# Exploring a nanobody interface with a DUF2812 protein

The target was a DUF2812 domain-containing protein from Bacillaceae, possibly one domain of a longer chain. The site was a helical surface and the loops beside it, and the binder was a 113-residue nanobody.

Target sequence: MKKQKDKRYISSGGLAFSEGKDMKKLSKLAKKGWILQSFAPLGYTLRKSNPRHLIYSLDYQDVPKAEMEGYYAIFRAGGWKPVCSAGGMHIFSAVPGMRPIYTGRSTIV

Starting nanobody: DVQLVESGGGLVQPGGSLRLSCAASESIASILAMAWYRQGPGEQRELVAVILINGGTEYADSVKGRFTISRDNAKNMVYLLMSNLRPEDTAVYYCNRPFKKPWGQGTQVTVSS

Folding the sequences together gives this model.
Amino acid sequence: MKKQKDKRYISSGGLAFSEGKDMKKLSKLAKKGWILQSFAPLGYTLRKSNPRHLIYSLDYQDVPKAEMEGYYAIFRAGGWKPVCSAGGMHIFSAVPGMRPIYTGRSTIV
Amino acid sequence: DVQLVESGGGLVQPGGSLRLSCAASESIASILAMAWYRQGPGEQRELVAVILINGGTEYADSVKGRFTISRDNAKNMVYLLMSNLRPEDTAVYYCNRPFKKPWGQGTQVTVSS
Repeated sequence: MKKQKDKRYISSGGLAFSEGKDMKKLSKLAKKGWILQSFAPLGYTLRKSNPRHLIYSLDYQDVPKAEMEGYYAIFRAGGWKPVCSAGGMHIFSAVPGMRPIYTGRSTIV
Repeated sequence: DVQLVESGGGLVQPGGSLRLSCAASESIASILAMAWYRQGPGEQRELVAVILINGGTEYADSVKGRFTISRDNAKNMVYLLMSNLRPEDTAVYYCNRPFKKPWGQGTQVTVSS
């Protein structure tokens, strides 16, 4: 049980198998005023704030520090705001209906 | 991989304009993102502008309102229209797909009075 009123931890169901479910869970929590703040061990840390209609998307990309702003610019150009990153995992948020961007999956099409 | 060749650089006075061109060896119609970068003397290469397949764009703050990125999928070209140029815009400009190597030779832009 967390003691802090303005912070909350939720666990992940496993990024390899449930990342889409995790993103939907984060979206439902944002509607209740729990906004994604950061990755945590085996899960996510949320902060209490005003309820918001957000969707989330996870992109895997090993991004050198010097290229990070350029990496984020791709997502901003597509309507996605950077939220948090850990290693090669990056979560973005957008208004509902925005098309997800995947830097590794869309290079062939 | 797609080969990209930059051209259109040159010497220009402050307040002037240039259009840079980036010729692609293959179709770019299905490429998610095309971008222009620049590297000034002694500086790290930085993103200048990016354009997505759906037409979405993003610019570095230092060039917003002065530079316009565009893509012509029929001609396999990416352009950077630079207006109201400043000495600080002096750099070698590169076209690339984000996170792809190798870099081309670039095209030199020199803004000097």

All structures and binding outcomes here are predictions from modeling, not measurements. Numbering runs sequentially along each chain rather than following an antibody scheme. Each variant was compared with the parent sequence, the best design up to that point.

## 1. G56M

The nanobody's Gly56, in CDR2, only grazed target Ala77. Think of G56M as a predicted downgrade to binding. The variant had no reliable pose, so contacts could not explain the decline, though the loop may need glycine's flexibility.

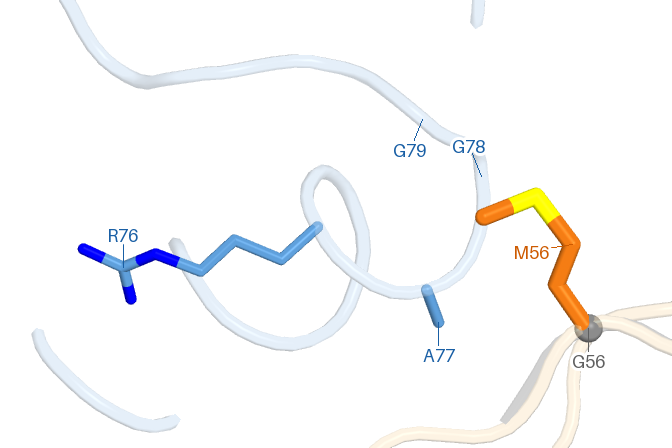
G56M overlaid on the parent's pose near target Arg76, Ala77, Gly78 and Gly79, with the old side chain gray, the new one orange and target residues blue. These views use one predicted model apiece and draw its polar contacts as dashes; the text counts only contacts that most of the models share.

## 2. E58S

CDR2's Glu58, which lay against target Ala73, Arg76 and Ala77, became serine. The predicted outcome for binding was a steep decline, with no dependable pose. Serine probably lacked the reach to cover this stretch of helix, and it removed a negative charge near the target's arginine.

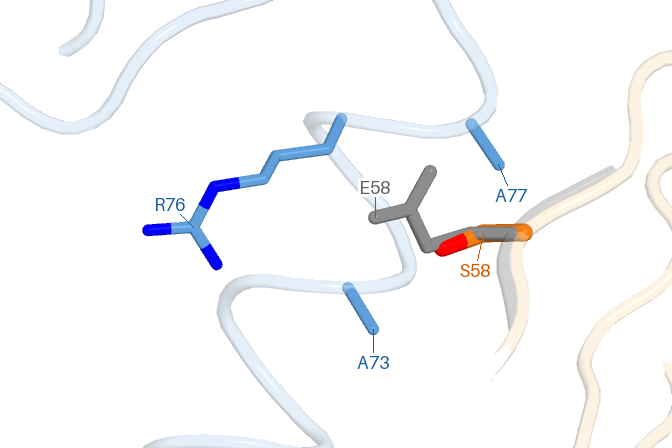
E58S overlaid on the parent's pose beside target Ala73, Arg76 and Ala77.

## 3. L52Y

Leu52 in CDR2 rested on target Ala77. L52Y was expected to leave the complex about as strong as before. Tyrosine reached both Ile74 and Ala77 on the target, but in a different pose, so the ring may have been accommodated without improving the fit. The parent sequence stayed.

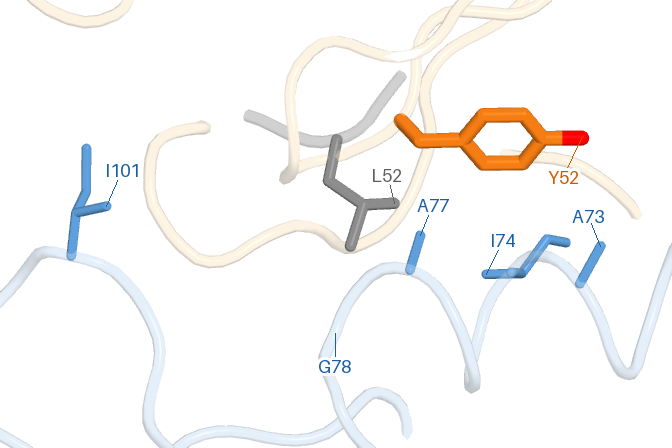
L52Y with target Ala73, Ile74, Ala77, Gly78 and Ile101.

## 4. S30R and P98L

CDR1's Ser30 brushed target Val109, while CDR3's Pro98 sat against target Ile74. Together, S30R and P98L amounted to a large downgrade in predicted binding. No trustworthy pose emerged, and the effects of the added charge and the lost proline could not be separated.

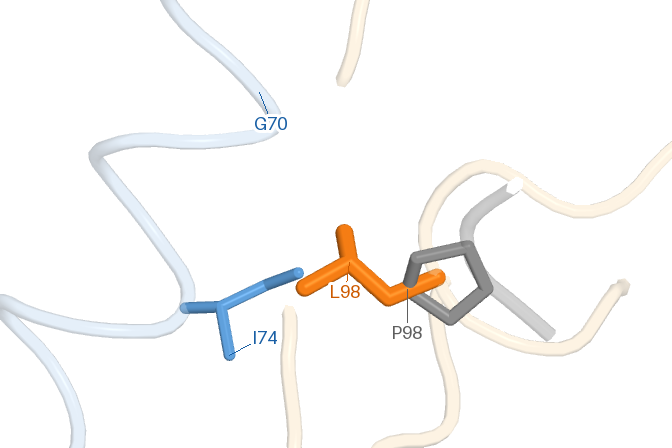
P98L overlaid on the parent's pose near target Gly70 and Ile74.

## 5. R97T and F99I

In CDR3, Arg97 became threonine and Phe99 became isoleucine. The arginine had no steady target contact, while the phenylalanine met target Gln61, Val63 and Tyr71. Predicted binding improved, and this variant became the parent sequence.

Thr97 also made no steady contact. Ile99 kept target Gln61 and Tyr71 and traded Val63 for Ile74 and Thr103. The nanobody's Leu32 and Leu52 now reached target Ile74, and its Pro98 met target Gly70. A more compact side chain at 99 may have let the loops settle closer, though this pair alone could not assign credit.

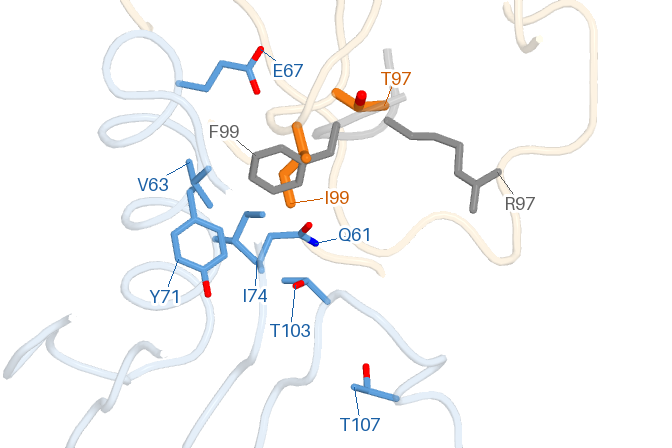
F99I and R97T with target Gln61, Val63, Glu67, Tyr71, Ile74, Thr103 and Thr107.

## 6. L52V and K100R

The nanobody's Leu52 covered target Ile74 and Ala77, and its CDR3 Lys100 touched target Pro64. L52V with K100R was expected to weaken the complex. Val52 kept the leucine's partners, Arg100 moved to target Ile108, and the nanobody's Ile99 lost target Gln61. Either valine's shorter reach or a disturbed CDR3 could have been responsible.

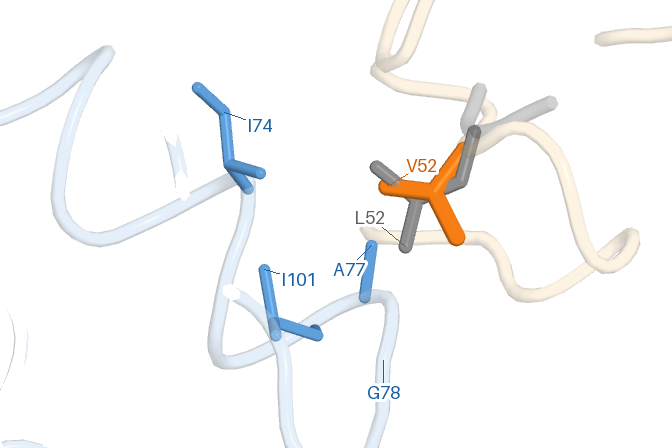
L52V with target Ile74, Ala77, Gly78 and Ile101.

## 7. P98M

The nanobody's Pro98 nestled against target Gly70 and Ile74. P98M was a severe downgrade to predicted binding and left no credible pose. Methionine is also nonpolar, but it is long and flexible, whereas proline's ring may have held CDR3 in shape against the helix.

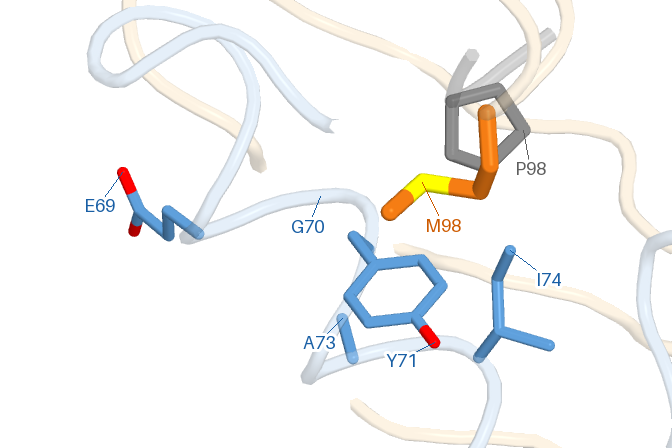
P98M overlaid on the parent's pose near target Glu69, Gly70, Tyr71, Ala73 and Ile74.

## 8. L52I

The nanobody's Leu52, in contact with target Ile74 and Ala77, was changed to its isomer, isoleucine. The predicted outcome was an improvement, and L52I was carried forward. Ile52 had the same partners, while the nanobody's Val50 gained contact with target Ala73. Branching closer to the backbone may have given a snugger fit without sacrificing nonpolar bulk.

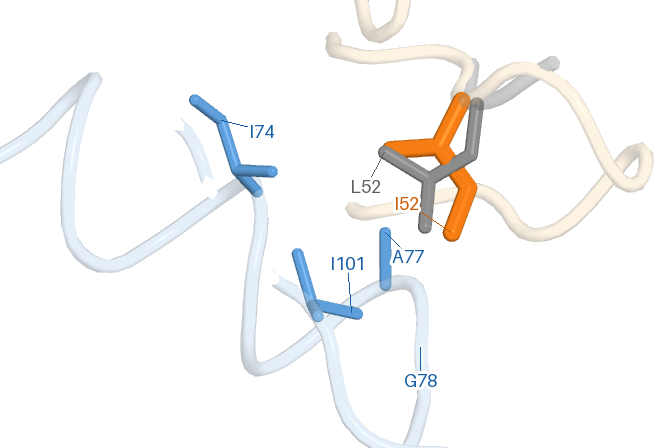
L52I with target Ile74, Ala77, Gly78 and Ile101.

## 9. A33P

Ala33 in CDR1 touched target Ile74. A33P was expected to weaken the complex greatly. Proline kept that contact, but neighboring Leu32 came away from target Ile74, Ile101 and Thr103. The constrained backbone probably bent CDR1 and displaced the leucine.

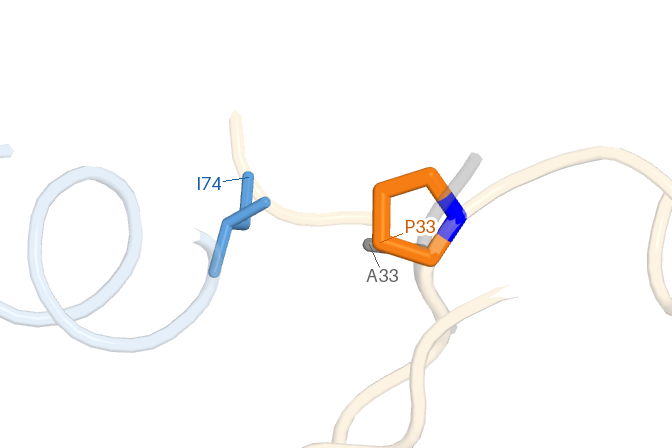
A33P beside target Ile74.

## 10. L32W

CDR1's Leu32 bridged the target's helical Ile74 and its loop residues Ile101 and Thr103. Think of L32W as a major predicted downgrade. The pose was too uncertain to interpret, but tryptophan's rings may have been too bulky for the space between helix and loop.

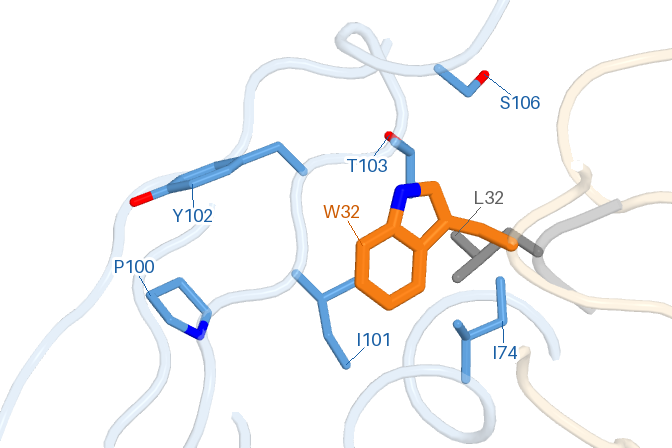
L32W with target Ile74, Pro100, Ile101, Tyr102, Thr103 and Ser106.

## 11. I99R

The nanobody's Ile99, lying against target Gln61, Tyr71, Ile74 and Thr103, became arginine. Predicted binding fell sharply. Arg99 kept target Gln61, hydrogen-bonded to the backbone of Asp62 and formed a salt bridge with Glu67, but lost the other partners. Polar bonds, which must compete with water, apparently could not repay the lost hydrophobic packing.

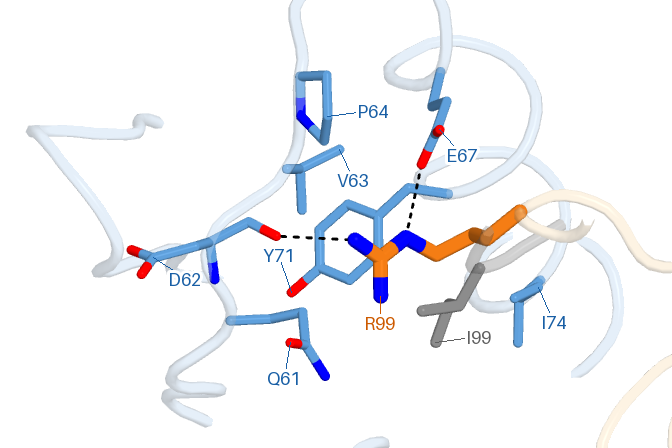
I99R with target Gln61, Asp62, Val63, Pro64, Glu67, Tyr71 and Ile74.

## 12. P98L

The nanobody's Pro98 still met target Gly70 and Ile74. On its own, P98L was expected to weaken the complex. Leucine retained target Ile74 but not Gly70, and the nanobody's Val50 lost target Ala73. As with methionine, a larger nonpolar side chain seemed a poor stand-in for the compact, rigid ring.

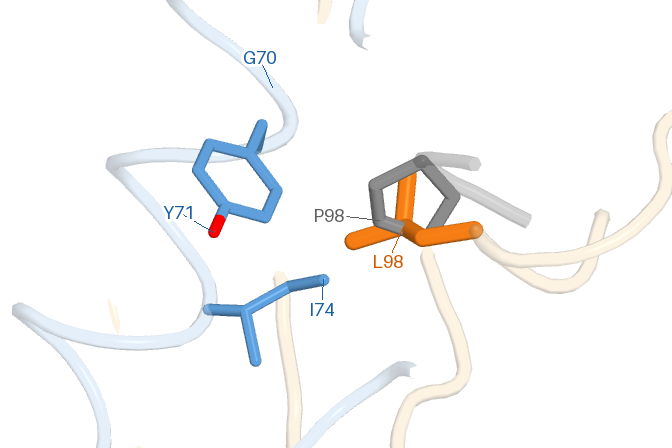
P98L with target Gly70, Tyr71 and Ile74.

## 13. T97R

CDR3's Thr97 had no steady contact with the target. T97R, a return to the starting residue, was a predicted upgrade and joined the parent sequence. Arginine made no steady contact either, so the interface offered no explanation. The result did suggest that F99I had driven the gain in variant 5.

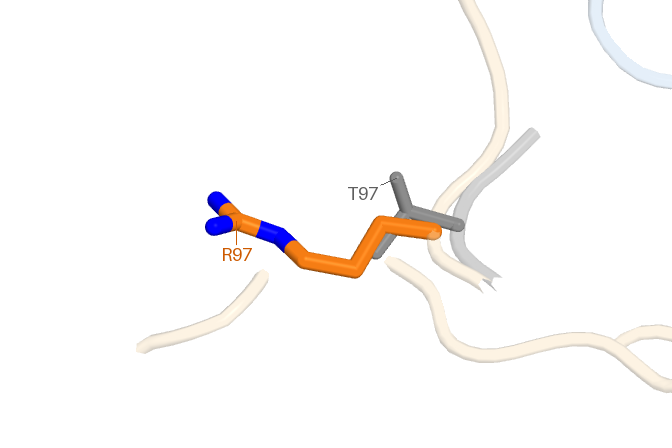
T97R, with no target residue close enough to be drawn.

## 14. L32T and T57S

The nanobody's Leu32, set against target Ile74, Ile101 and Thr103, became threonine, while CDR2's Thr57, which skimmed target Ala77, became serine. Predicted binding declined. Thr32 only grazed target Ile74 and Ile101, Ser57 still skimmed target Ala77, and the nanobody's Glu58 lost target Ala73. Thinner packing at 32 was a plausible cause, but neither substitution was tested alone.

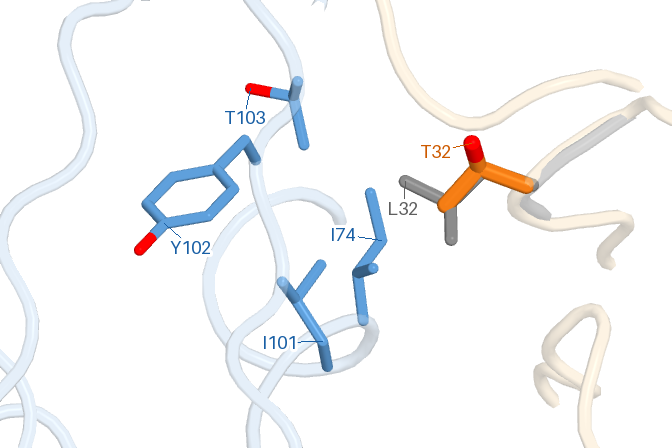
L32T with target Ile74, Ile101, Tyr102 and Thr103.

## 15. A33G and I52S

The nanobody's Ala33 and Ile52 both contacted target Ile74, and Ile52 also covered target Ala77. A33G with I52S was expected to weaken the complex substantially.

Gly33 hardly reached target Ile74, and the nanobody's Ser52 and Leu32 lost it, although its Val50 moved in. The nanobody's Glu58 formed a salt bridge with target Arg76 but left Ala77. Stripping nonpolar cover from target Ile74 probably outweighed these gains.

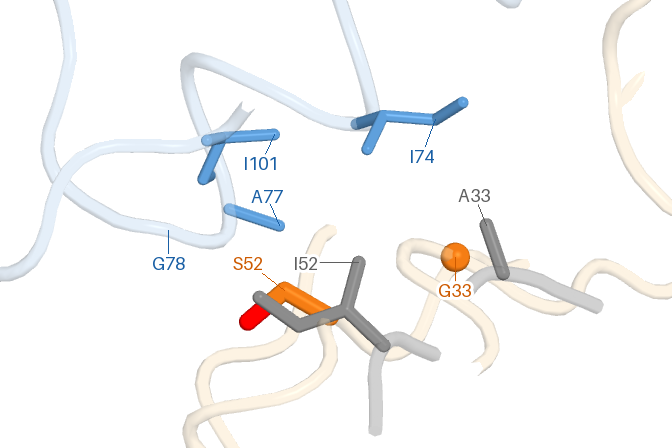
I52S and A33G with target Ile74, Ala77, Gly78 and Ile101.

## 16. G56E

The nanobody's Gly56 lay at the fringe of the interface, just touching target Ala77. G56E was a downgrade to predicted binding. Glutamate made the same faint contact, so packing did not explain the loss. Since methionine had also fared worse, a backbone preference for glycine seemed likelier than a problem with charge.

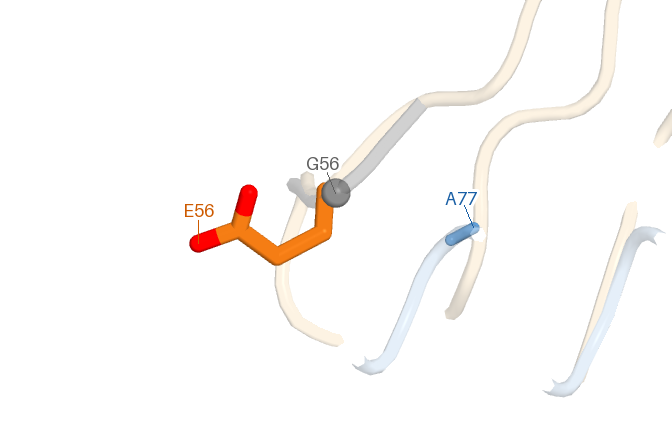
G56E beside target Ala77.

## 17. I52S

The nanobody's Ile52, spanning target Ile74 and Ala77, was changed to serine alone. The predicted outcome was a large decline. Ser52 kept only target Ala77, and the nanobody's Glu58 lost target Ala73.

Elsewhere on the nanobody, Val50 gained target Ala77, Ile99 picked up target Ile74, and Asn54 hydrogen-bonded to the backbone of target Gly78. These apparently could not replace isoleucine's packing, and I52S could by itself have accounted for variant 15's decline.

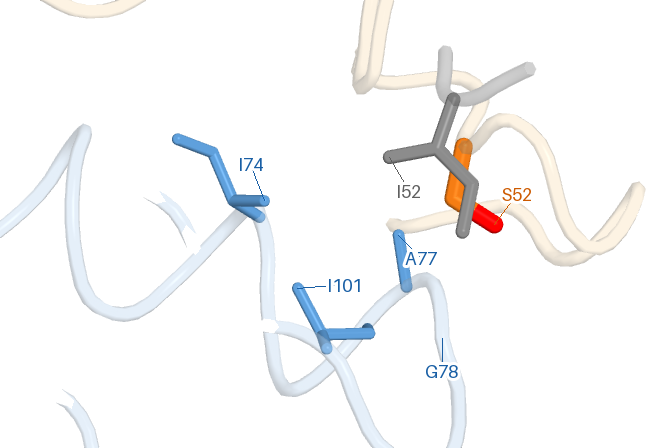
I52S with target Ile74, Ala77, Gly78 and Ile101.

## 18. I52A

The parent sequence's Ile52 rested on target Ile74 and Ala77. I52A was expected to weaken the complex markedly. Alanine reached only target Ala77, and the pose shifted.

The nanobody's Val50 met target Ala77, and its Thr57 formed a backbone-to-backbone hydrogen bond with that residue. Its Ile99 exchanged target Gln61 for Ile74, while its Glu58 lost target Ala73 and Arg76. Because nonpolar alanine suffered much as serine had, size probably mattered at position 52.

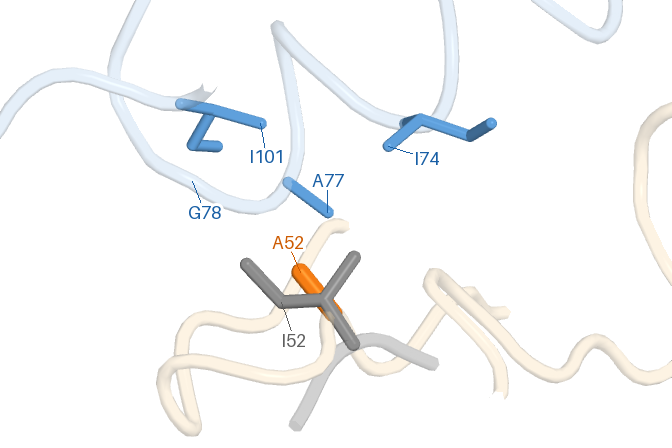
I52A with target Ile74, Ala77, Gly78 and Ile101.

## What this target wants from a binder

The best design was variant 13, which differed from the start only by L52I and F99I. It was predicted to bind far better, with a confidently modeled interface.

Final nanobody: DVQLVESGGGLVQPGGSLRLSCAASESIASILAMAWYRQGPGEQRELVAVIIINGGTEYADSVKGRFTISRDNAKNMVYLLMSNLRPEDTAVYYCNRPIKKPWGQGTQVTVSS

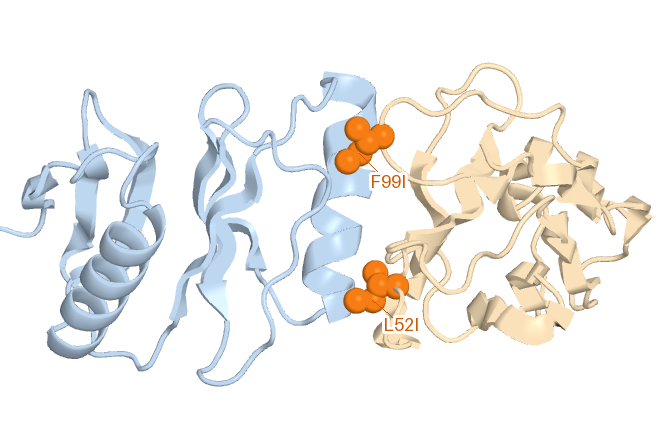
The final complex, with the target pale blue, the nanobody pale orange and side chains that differ from the start as orange spheres.

The predictions favored nonpolar packing around target Ile74, supplied by the nanobody's Leu32, Ala33, Ile52 and Pro98. Medium-sized aliphatic side chains suited nanobody position 32, which also reached target Ile101 and Thr103; position 52, which covered target Ala77; and position 99, which met target Gln61 and Tyr71. Along the helix, the nanobody's Val50 touched target Ala73, and its long, acidic Glu58 lay across target Ala73, Arg76 and Ala77.

The models also favored keeping the nanobody's Gly56 and Pro98, probably for loop shape, and Arg97 despite its lack of steady contact. They disfavored tryptophan at 32, proline at 33, very small side chains at 52, serine at 58 and arginine at 99. Where new hydrogen bonds or salt bridges came at the cost of hydrophobic packing, predicted binding fell.